Biochemist: The target is an SGNH hydrolase domain protein from an uncultured Caudovirales phage, and the binder is an antibody Fv.

Target: MLECLIVGDSIAVGTSNVKMECESYAKSGINSSNWNKKYKDVNLKSEVVIISLGSNDYKGIDTEKEIKLLRNKVKASRVYWILPAIKPHVQDIVKKVAEENGDIILPITRLQKDGIHPSWAGYKELAEKAK

Starting binder: VH: QVQLVESGGNVVQPGRSLRLSCTASGFTSKYSQEHWVRQAPDKGLEWVAIIFQKGDQEFYADSVKGRFTISRDNSKDTLYLQMNSLRAEDTAVYYCAKTPKLSGDHFTMDVWGQGTTVTVSS VL: DIQMTQSPSTLSASVGDRVTITCRASQSVKNYLAWYQQKPGKAPKLLIYKASTLESGVPSRFSGSGSGTEFTLTISGLQPDDFATYYCQQGFDTATFGQGTKVEIK

Modelled complex:
Amino acid sequence: MLECLIVGDSIAVGTSNVKMECESYAKSGINSSNWNKKYKDVNLKSEVVIISLGSNDYKGIDTEKEIKLLRNKVKASRVYWILPAIKPHVQDIVKKVAEENGDIILPITRLQKDGIHPSWAGYKELAEKAK
Amino acid sequence: QVQLVESGGNVVQPGRSLRLSCTASGFTSKYSQEHWVRQAPDKGLEWVAIIFQKGDQEFYADSVKGRFTISRDNSKDTLYLQMNSLRAEDTAVYYCAKTPKLSGDHFTMDVWGQGTTVTVSS
Amino acid sequence: DIQMTQSPSTLSASVGDRVTITCRASQSVKNYLAWYQQKPGKAPKLLIYKASTLESGVPSRFSGSGSGTEFTLTISGLQPDDFATYYCQQGFDTATFGQGTKVEIK
Repeated sequence: MLECLIVGDSIAVGTSNVKMECESYAKSGINSSNWNKKYKDVNLKSEVVIISLGSNDYKGIDTEKEIKLLRNKVKASRVYWILPAIKPHVQDIVKKVAEENGDIILPITRLQKDGIHPSWAGYKELAEKAK
Repeated sequence: QVQLVESGGNVVQPGRSLRLSCTASGFTSKYSQEHWVRQAPDKGLEWVAIIFQKGDQEFYADSVKGRFTISRDNSKDTLYLQMNSLRAEDTAVYYCAKTPKLSGDHFTMDVWGQGTTVTVSS
Repeated sequence: DIQMTQSPSTLSASVGDRVTITCRASQSVKNYLAWYQQKPGKAPKLLIYKASTLESGVPSRFSGSGSGTEFTLTISGLQPDDFATYYCQQGFDTATFGQGTKVEIK
């Protein structure tokens, strides 16, 4: 049984760089649809699962469908969603899916100048809160 | 028996470029954060840059941002520092340093090279 | 940038003395603080990480304490081998070294 698993986009990559005890399935720039395609055969069983997806989703992607597909495969005691710092529609979808599954939302409290990615300290805070 | 060896230090004129290398042995670099740290003559240590274990994320000190680029070639276990638009205040011994791959939340530099000297003068 | 200020800049002490070096951060760095020893012509050596955890192989006369914005390195029973310059380093947001403390034995 894995203790910790991190999945998603560049924010998941950055979080895994700080929370090194977690296995990771993450790729910079990936959208939720392509994540599901690329990692369709990965076993998502872990004590803790941390998810960051949606920041790279464009209008043609059904973000809710894609992240529900991922979430339905997850078997974990605790699931954390890193809330995207952009795209209010995506933020609302992530909150909804988290609430429906009893999952925990982690907001990004320290951002780089791009307004998208956590700062170095922001990644450490995410890693510390995702117990 | 982990060793880091820097190379590429030289004497160059202001405005020129230089690339430093750091080769690791006895340790796989793809699972550790790697840093460049410099020390001007008779001065203290100054952190320069970090690259994370997957080579996918970097941070820089404000003094070098936009001029220096940290990178890594995992096939050669070699860390690089590309230094452009060099200035006199970049004159220093440059060290590469690593964090242990199994130390979650570690920000420390427990393995250091011996340094390579860069001199920027007219 | 988080600024790290060490005091004193230079310290003179005798073998056997208890030596204390302080490091102040301009904002909280939690426990993301390390201490290094550097001898002339050599690379720095890690002594303490996470503010108070002694690195393997470092003599037990070295100890660290503090959290947040104020930290100390203590050498109890100073030895001739401890003549060196000591640096604190925060790693909470990027990395920043203090300006160093030179320990002179006399």

Where is the site?

Structural biologist: Mainly on two helical stretches of the target, V13 to V18 and W120 to E128, and nearby loops. Numbering runs sequentially along each chain, without an antibody scheme. All structures and binding changes here are computed, not measured.

Biochemist: So if I introduce G to P at heavy position 104, F to D at heavy 107 and D to E at light 93, does predicted binding go down?

Structural biologist: Initially, heavy G104 and F107 graze target M20 and K124 respectively, and light D93 touches target A121 and hydrogen-bonds to its backbone. Predicted binding goes up, making this mutant the current lead, on which further mutations build. Heavy P104 brushes target V18, while heavy D107 meets target W120 and forms a salt bridge with K124. The longer light E93 adds hydrogen bonds to target S119 and the W120 backbone. Better polar pairing may help, but no single mutation can take the credit.

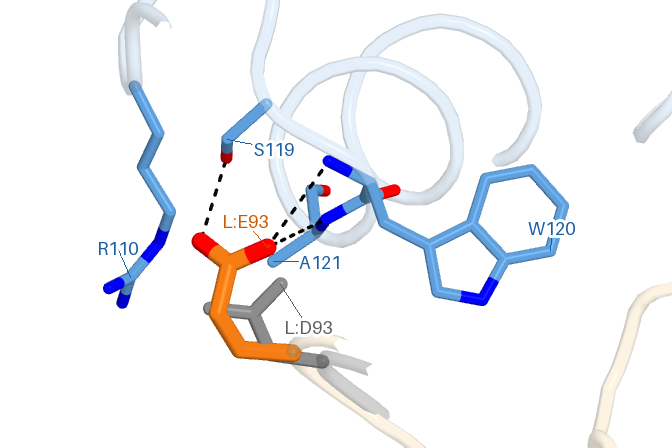
D to E at light 93, old side chain gray and new orange, with target R110, S119, W120 and A121 in blue. In every panel, a dashed line is a polar contact in that particular model; only those that persist from model to model count as bonds in the text.

Biochemist: Does F to I at light 92 weaken the hold on the target?

Structural biologist: Light F92 rests against target R110, A121 and E125, and its backbone hydrogen-bonds to A121 and K124. The predicted hold is greatly reduced, so F stays. Isoleucine keeps only the A121 bond, and light K30 loses its salt bridge to target E125. A branched side chain may fit poorly where a flat ring lies.

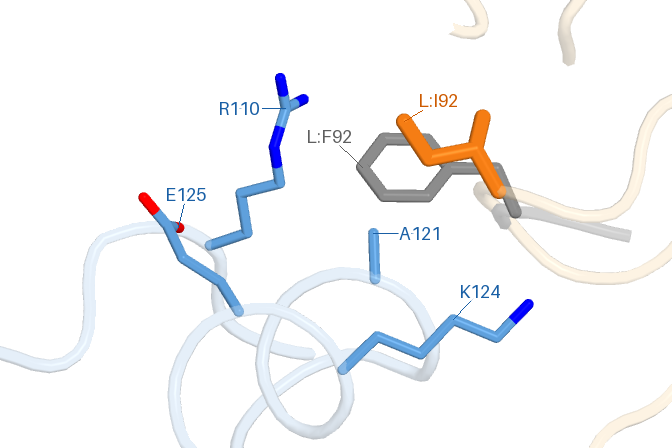
F to I at light 92, with target R110, A121, K124 and E125.

Biochemist: How would you describe the impact of T to D at heavy 108 with E to D at light 93?

Structural biologist: Heavy T108 has no lasting contact; light E93 bonds to target S119, W120 and A121. The predicted impact is negative, so neither mutation is kept. Heavy D108 also makes no lasting contact, and light D93 loses the S119 bond. Aspartate may be too short, though the heavy mutation could contribute.

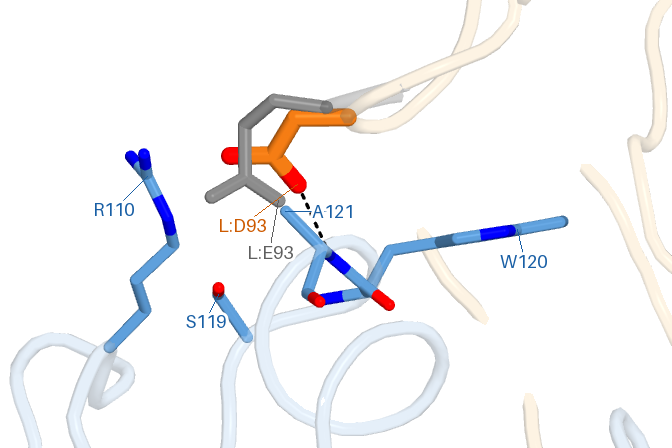
E to D at light 93, with target R110, S119, W120 and A121.

Biochemist: Is F to V at light 92 expected to increase affinity?

Structural biologist: That removes the ring lying against target R110, A121 and E125. A large decrease is expected, so F stays. Valine retains only the backbone bond to target K124. Like isoleucine, it branches near the backbone and probably cannot stand in for a ring.

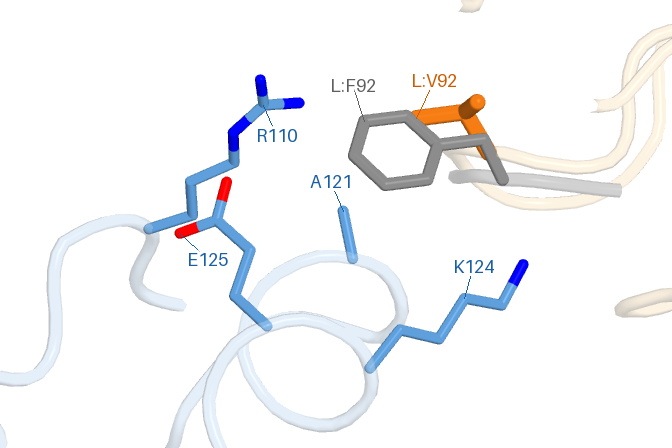
F to V at light 92, with target R110, A121, K124 and E125.

Biochemist: Evaluate F to Y at light 92 against the current lead.

Structural biologist: This adds a hydroxyl to the same ring beside target R110, A121 and E125. It probably matches the current lead and is not adopted. Tyrosine still touches R110 and A121 and now hydrogen-bonds to E125, suggesting that the ring suffices and the hydroxyl adds little.

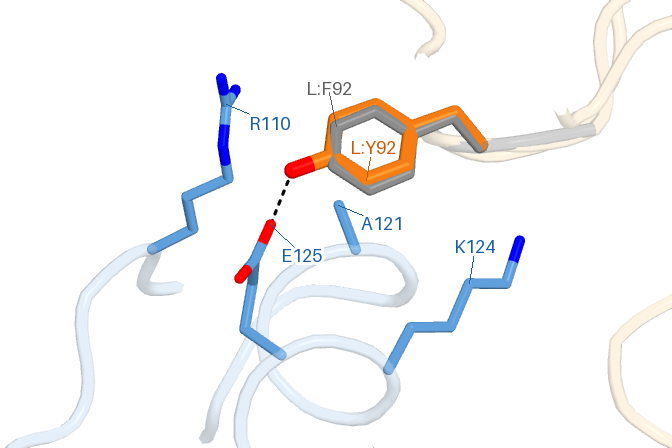
F to Y at light 92, with target R110, A121, K124 and E125.

Biochemist: So if I combine P to I at heavy 104 with F to Y at light 92, does binding go down?

Structural biologist: Heavy P104 only grazes target V18, while light F92 has its ring contacts and two backbone bonds. Predicted binding holds steady, and neither mutation is kept. Heavy I104 finds no regular partner; light Y92 bonds to target E125 but no longer to K124. Elsewhere, heavy Q33 bonds to the target N17 backbone and light Q27 to target R110. Proline seems dispensable.

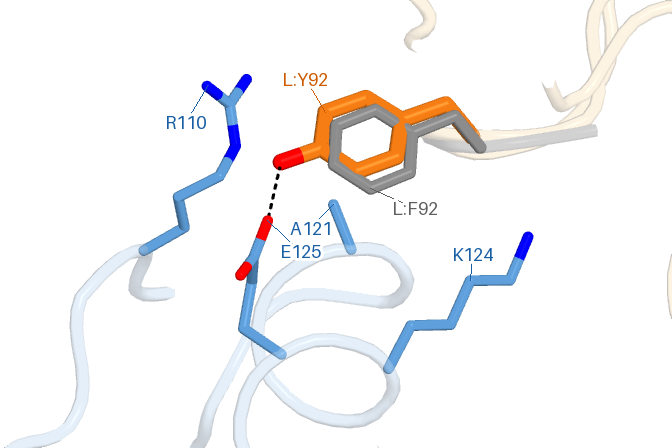
F to Y at light 92 in the double mutant, with target R110, A121, K124 and E125.

Biochemist: Does L to W at heavy 102 loosen the hold?

Structural biologist: Heavy L102 has no consistent target contact in the current lead. The modelled hold is unaffected, and L stays. Tryptophan finds no partner either, so its bulk probably goes unused.

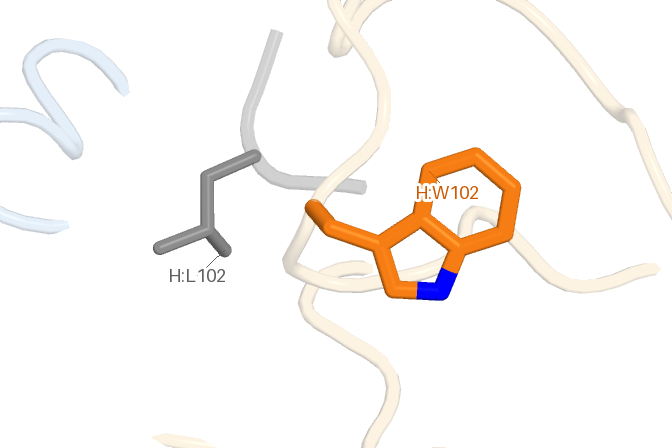
L to W at heavy 102, with the old binder overlaid on the new pose and no target residue near enough to draw.

Biochemist: What is the impact of D to S at heavy 56?

Structural biologist: Heavy D56 just brushes target V13 and S28. The predicted impact is negligible, and D stays. Serine makes no persistent contact, but there is apparently little to lose.

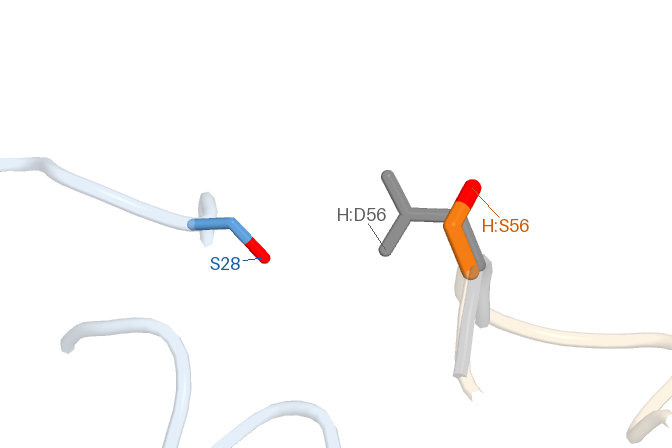
D to S at heavy 56, with target S28.

Biochemist: Is D to Y at heavy 107 expected to increase affinity?

Structural biologist: Heavy D107 lies against target W120 and pairs with the charge of K124. No change is expected, so D remains. Tyrosine merely grazes K124, while heavy D56 gains contacts with target V13 and N17. Either the salt bridge is worth little or those gains offset it.

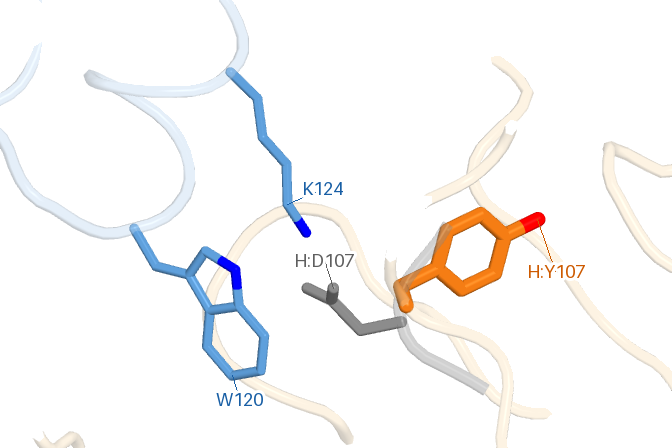
D to Y at heavy 107, with target W120 and K124.

Biochemist: Evaluate G to S at heavy 55 against the current lead.

Structural biologist: Heavy G55 hydrogen-bonds to target N17 through its backbone. The mutant probably matches the current lead, so G stays. Serine also bonds to N17, plausibly an even exchange.

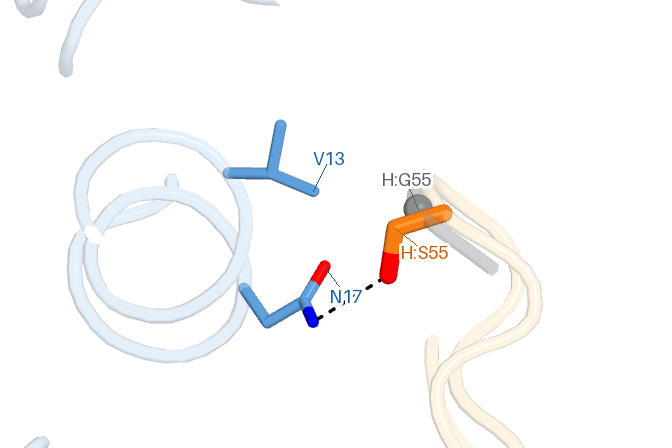
G to S at heavy 55, with target V13 and N17.

Biochemist: If I introduce L to S at heavy 102 and D to N at heavy 107, does binding drop?

Structural biologist: Heavy L102 lacks a regular partner, and heavy D107 contacts target W120 and K124. Predicted binding holds steady; neither mutation carries forward. Heavy S102 stays unengaged, while heavy N107 touches W120 and hydrogen-bonds to it and K124. A negative charge there seems unnecessary.

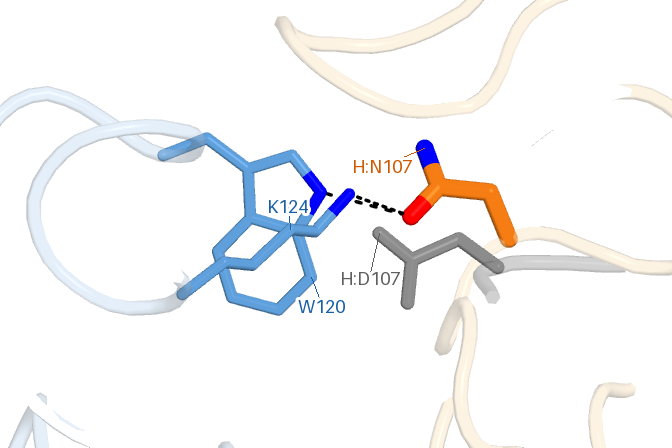
D to N at heavy 107, with target W120 and K124.

Biochemist: Does Q to L at heavy 57 reduce the hold?

Structural biologist: Heavy Q57 hydrogen-bonds to target N17 and Y123 and leans on the latter. The predicted hold becomes firmer, and this mutant becomes the current lead. Leucine nestles against target G14, N17 and Y123, while heavy K54 gains contacts with N17 and heavy D56 bonds to target S28. Nonpolar packing probably suits this patch better than hydrogen bonds that compete with water.

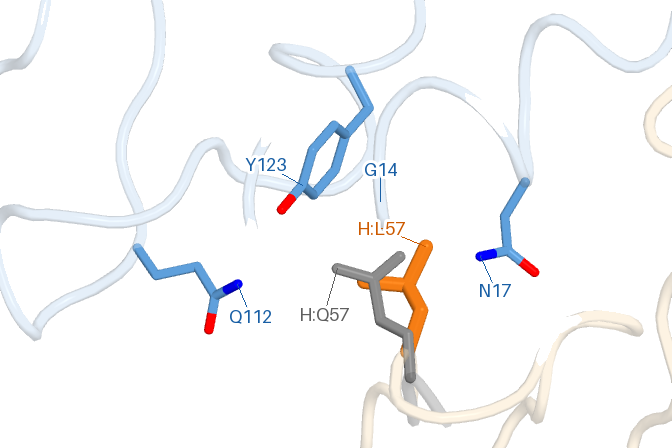
Q to L at heavy 57, with target G14, N17, Q112 and Y123.

Biochemist: How would you describe the impact of F to H at light 92?

Structural biologist: Light F92 still covers target R110, A121 and E125. The predicted impact is negligible, and F stays. Histidine keeps the A121 packing and K124 bond but loses R110 and E125, and the salt bridge from light K30 to E125 goes too. Those losses alone therefore cannot explain isoleucine and valine; a flat ring, or avoiding branching near the backbone, probably matters more.

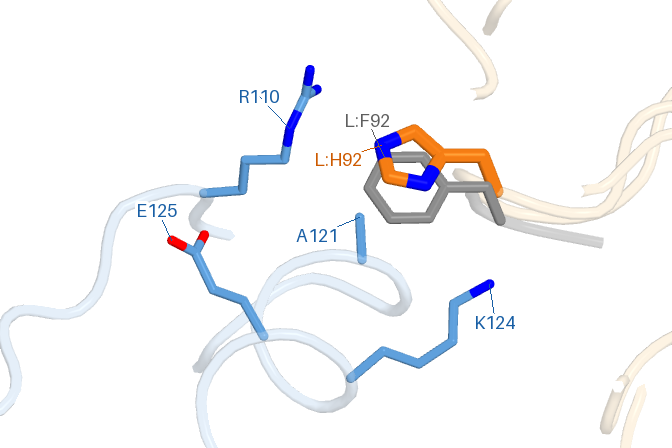
F to H at light 92, with target R110, A121, K124 and E125.

Biochemist: Are S to V at heavy 32 and G to R at light 91 together expected to increase affinity?

Structural biologist: Heavy S32 skims target M20, and the light G91 backbone bonds to target K124. An increase is expected, and both join the current lead. Heavy V32 has no lasting contact; light R91 keeps the backbone bond but puts positive charge near K124, normally unfavorable. Heavy Q53 gains contacts with target N17, while some others disappear. The contacts do not clearly explain the gain, and neither mutation is tested alone.

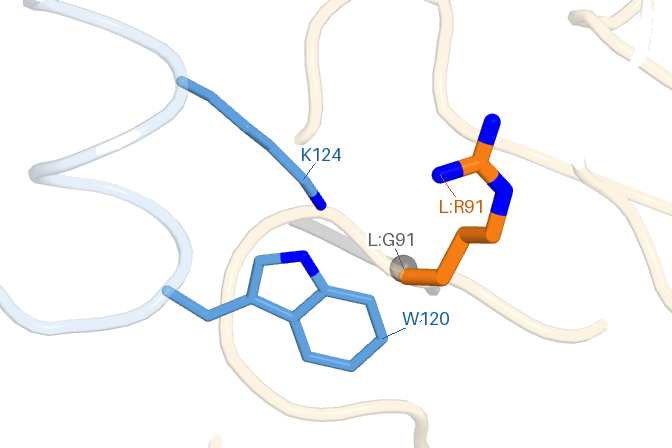
G to R at light 91, with target W120 and K124.

Biochemist: Which design is best overall?

Structural biologist: That last mutant, predicted to bind far better than the start, with a confidently modelled interface. It carries heavy V32, L57, P104 and D107, and light R91 and E93.

Final binder: VH: QVQLVESGGNVVQPGRSLRLSCTASGFTSKYVQEHWVRQAPDKGLEWVAIIFQKGDLEFYADSVKGRFTISRDNSKDTLYLQMNSLRAEDTAVYYCAKTPKLSPDHDTMDVWGQGTTVTVSS VL: DIQMTQSPSTLSASVGDRVTITCRASQSVKNYLAWYQQKPGKAPKLLIYKASTLESGVPSRFSGSGSGTEFTLTISGLQPDDFATYYCQQRFETATFGQGTKVEIK

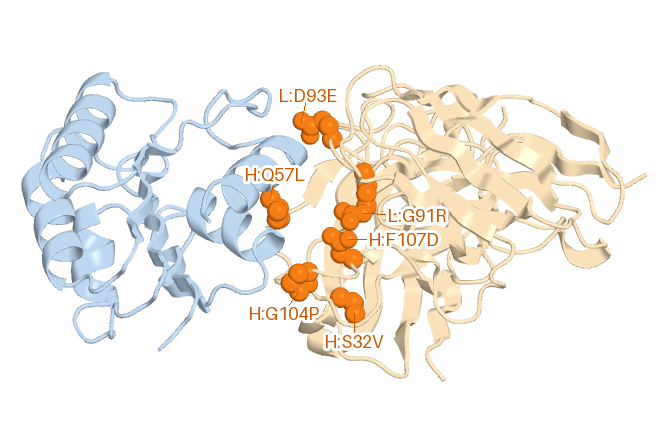
The final complex, target pale blue and binder pale orange, with side chains that differ from the start as orange spheres.

Biochemist: What does this target want from a binder?

Structural biologist: The predictions favor nonpolar side chains around target W120, supplied by heavy W47, I50, F52 and F59, though none is varied here. Heavy Q53, K54 and D56 hydrogen-bond to target N17, and light K30 and Y32 engage target E128.

The clearest preferences are leucine over glutamine at heavy 57, against target G14, N17 and Y123, and a ring at light 92, whether F, Y or H. Glutamate at light 93, reaching target S119, also looks favored, as does heavy V32 with light R91, but that evidence comes from combined mutations. Heavy 55, 56, 102, 104 and 107 tolerate the alternatives tried. Above all, the predictions argue against isoleucine or valine at light 92.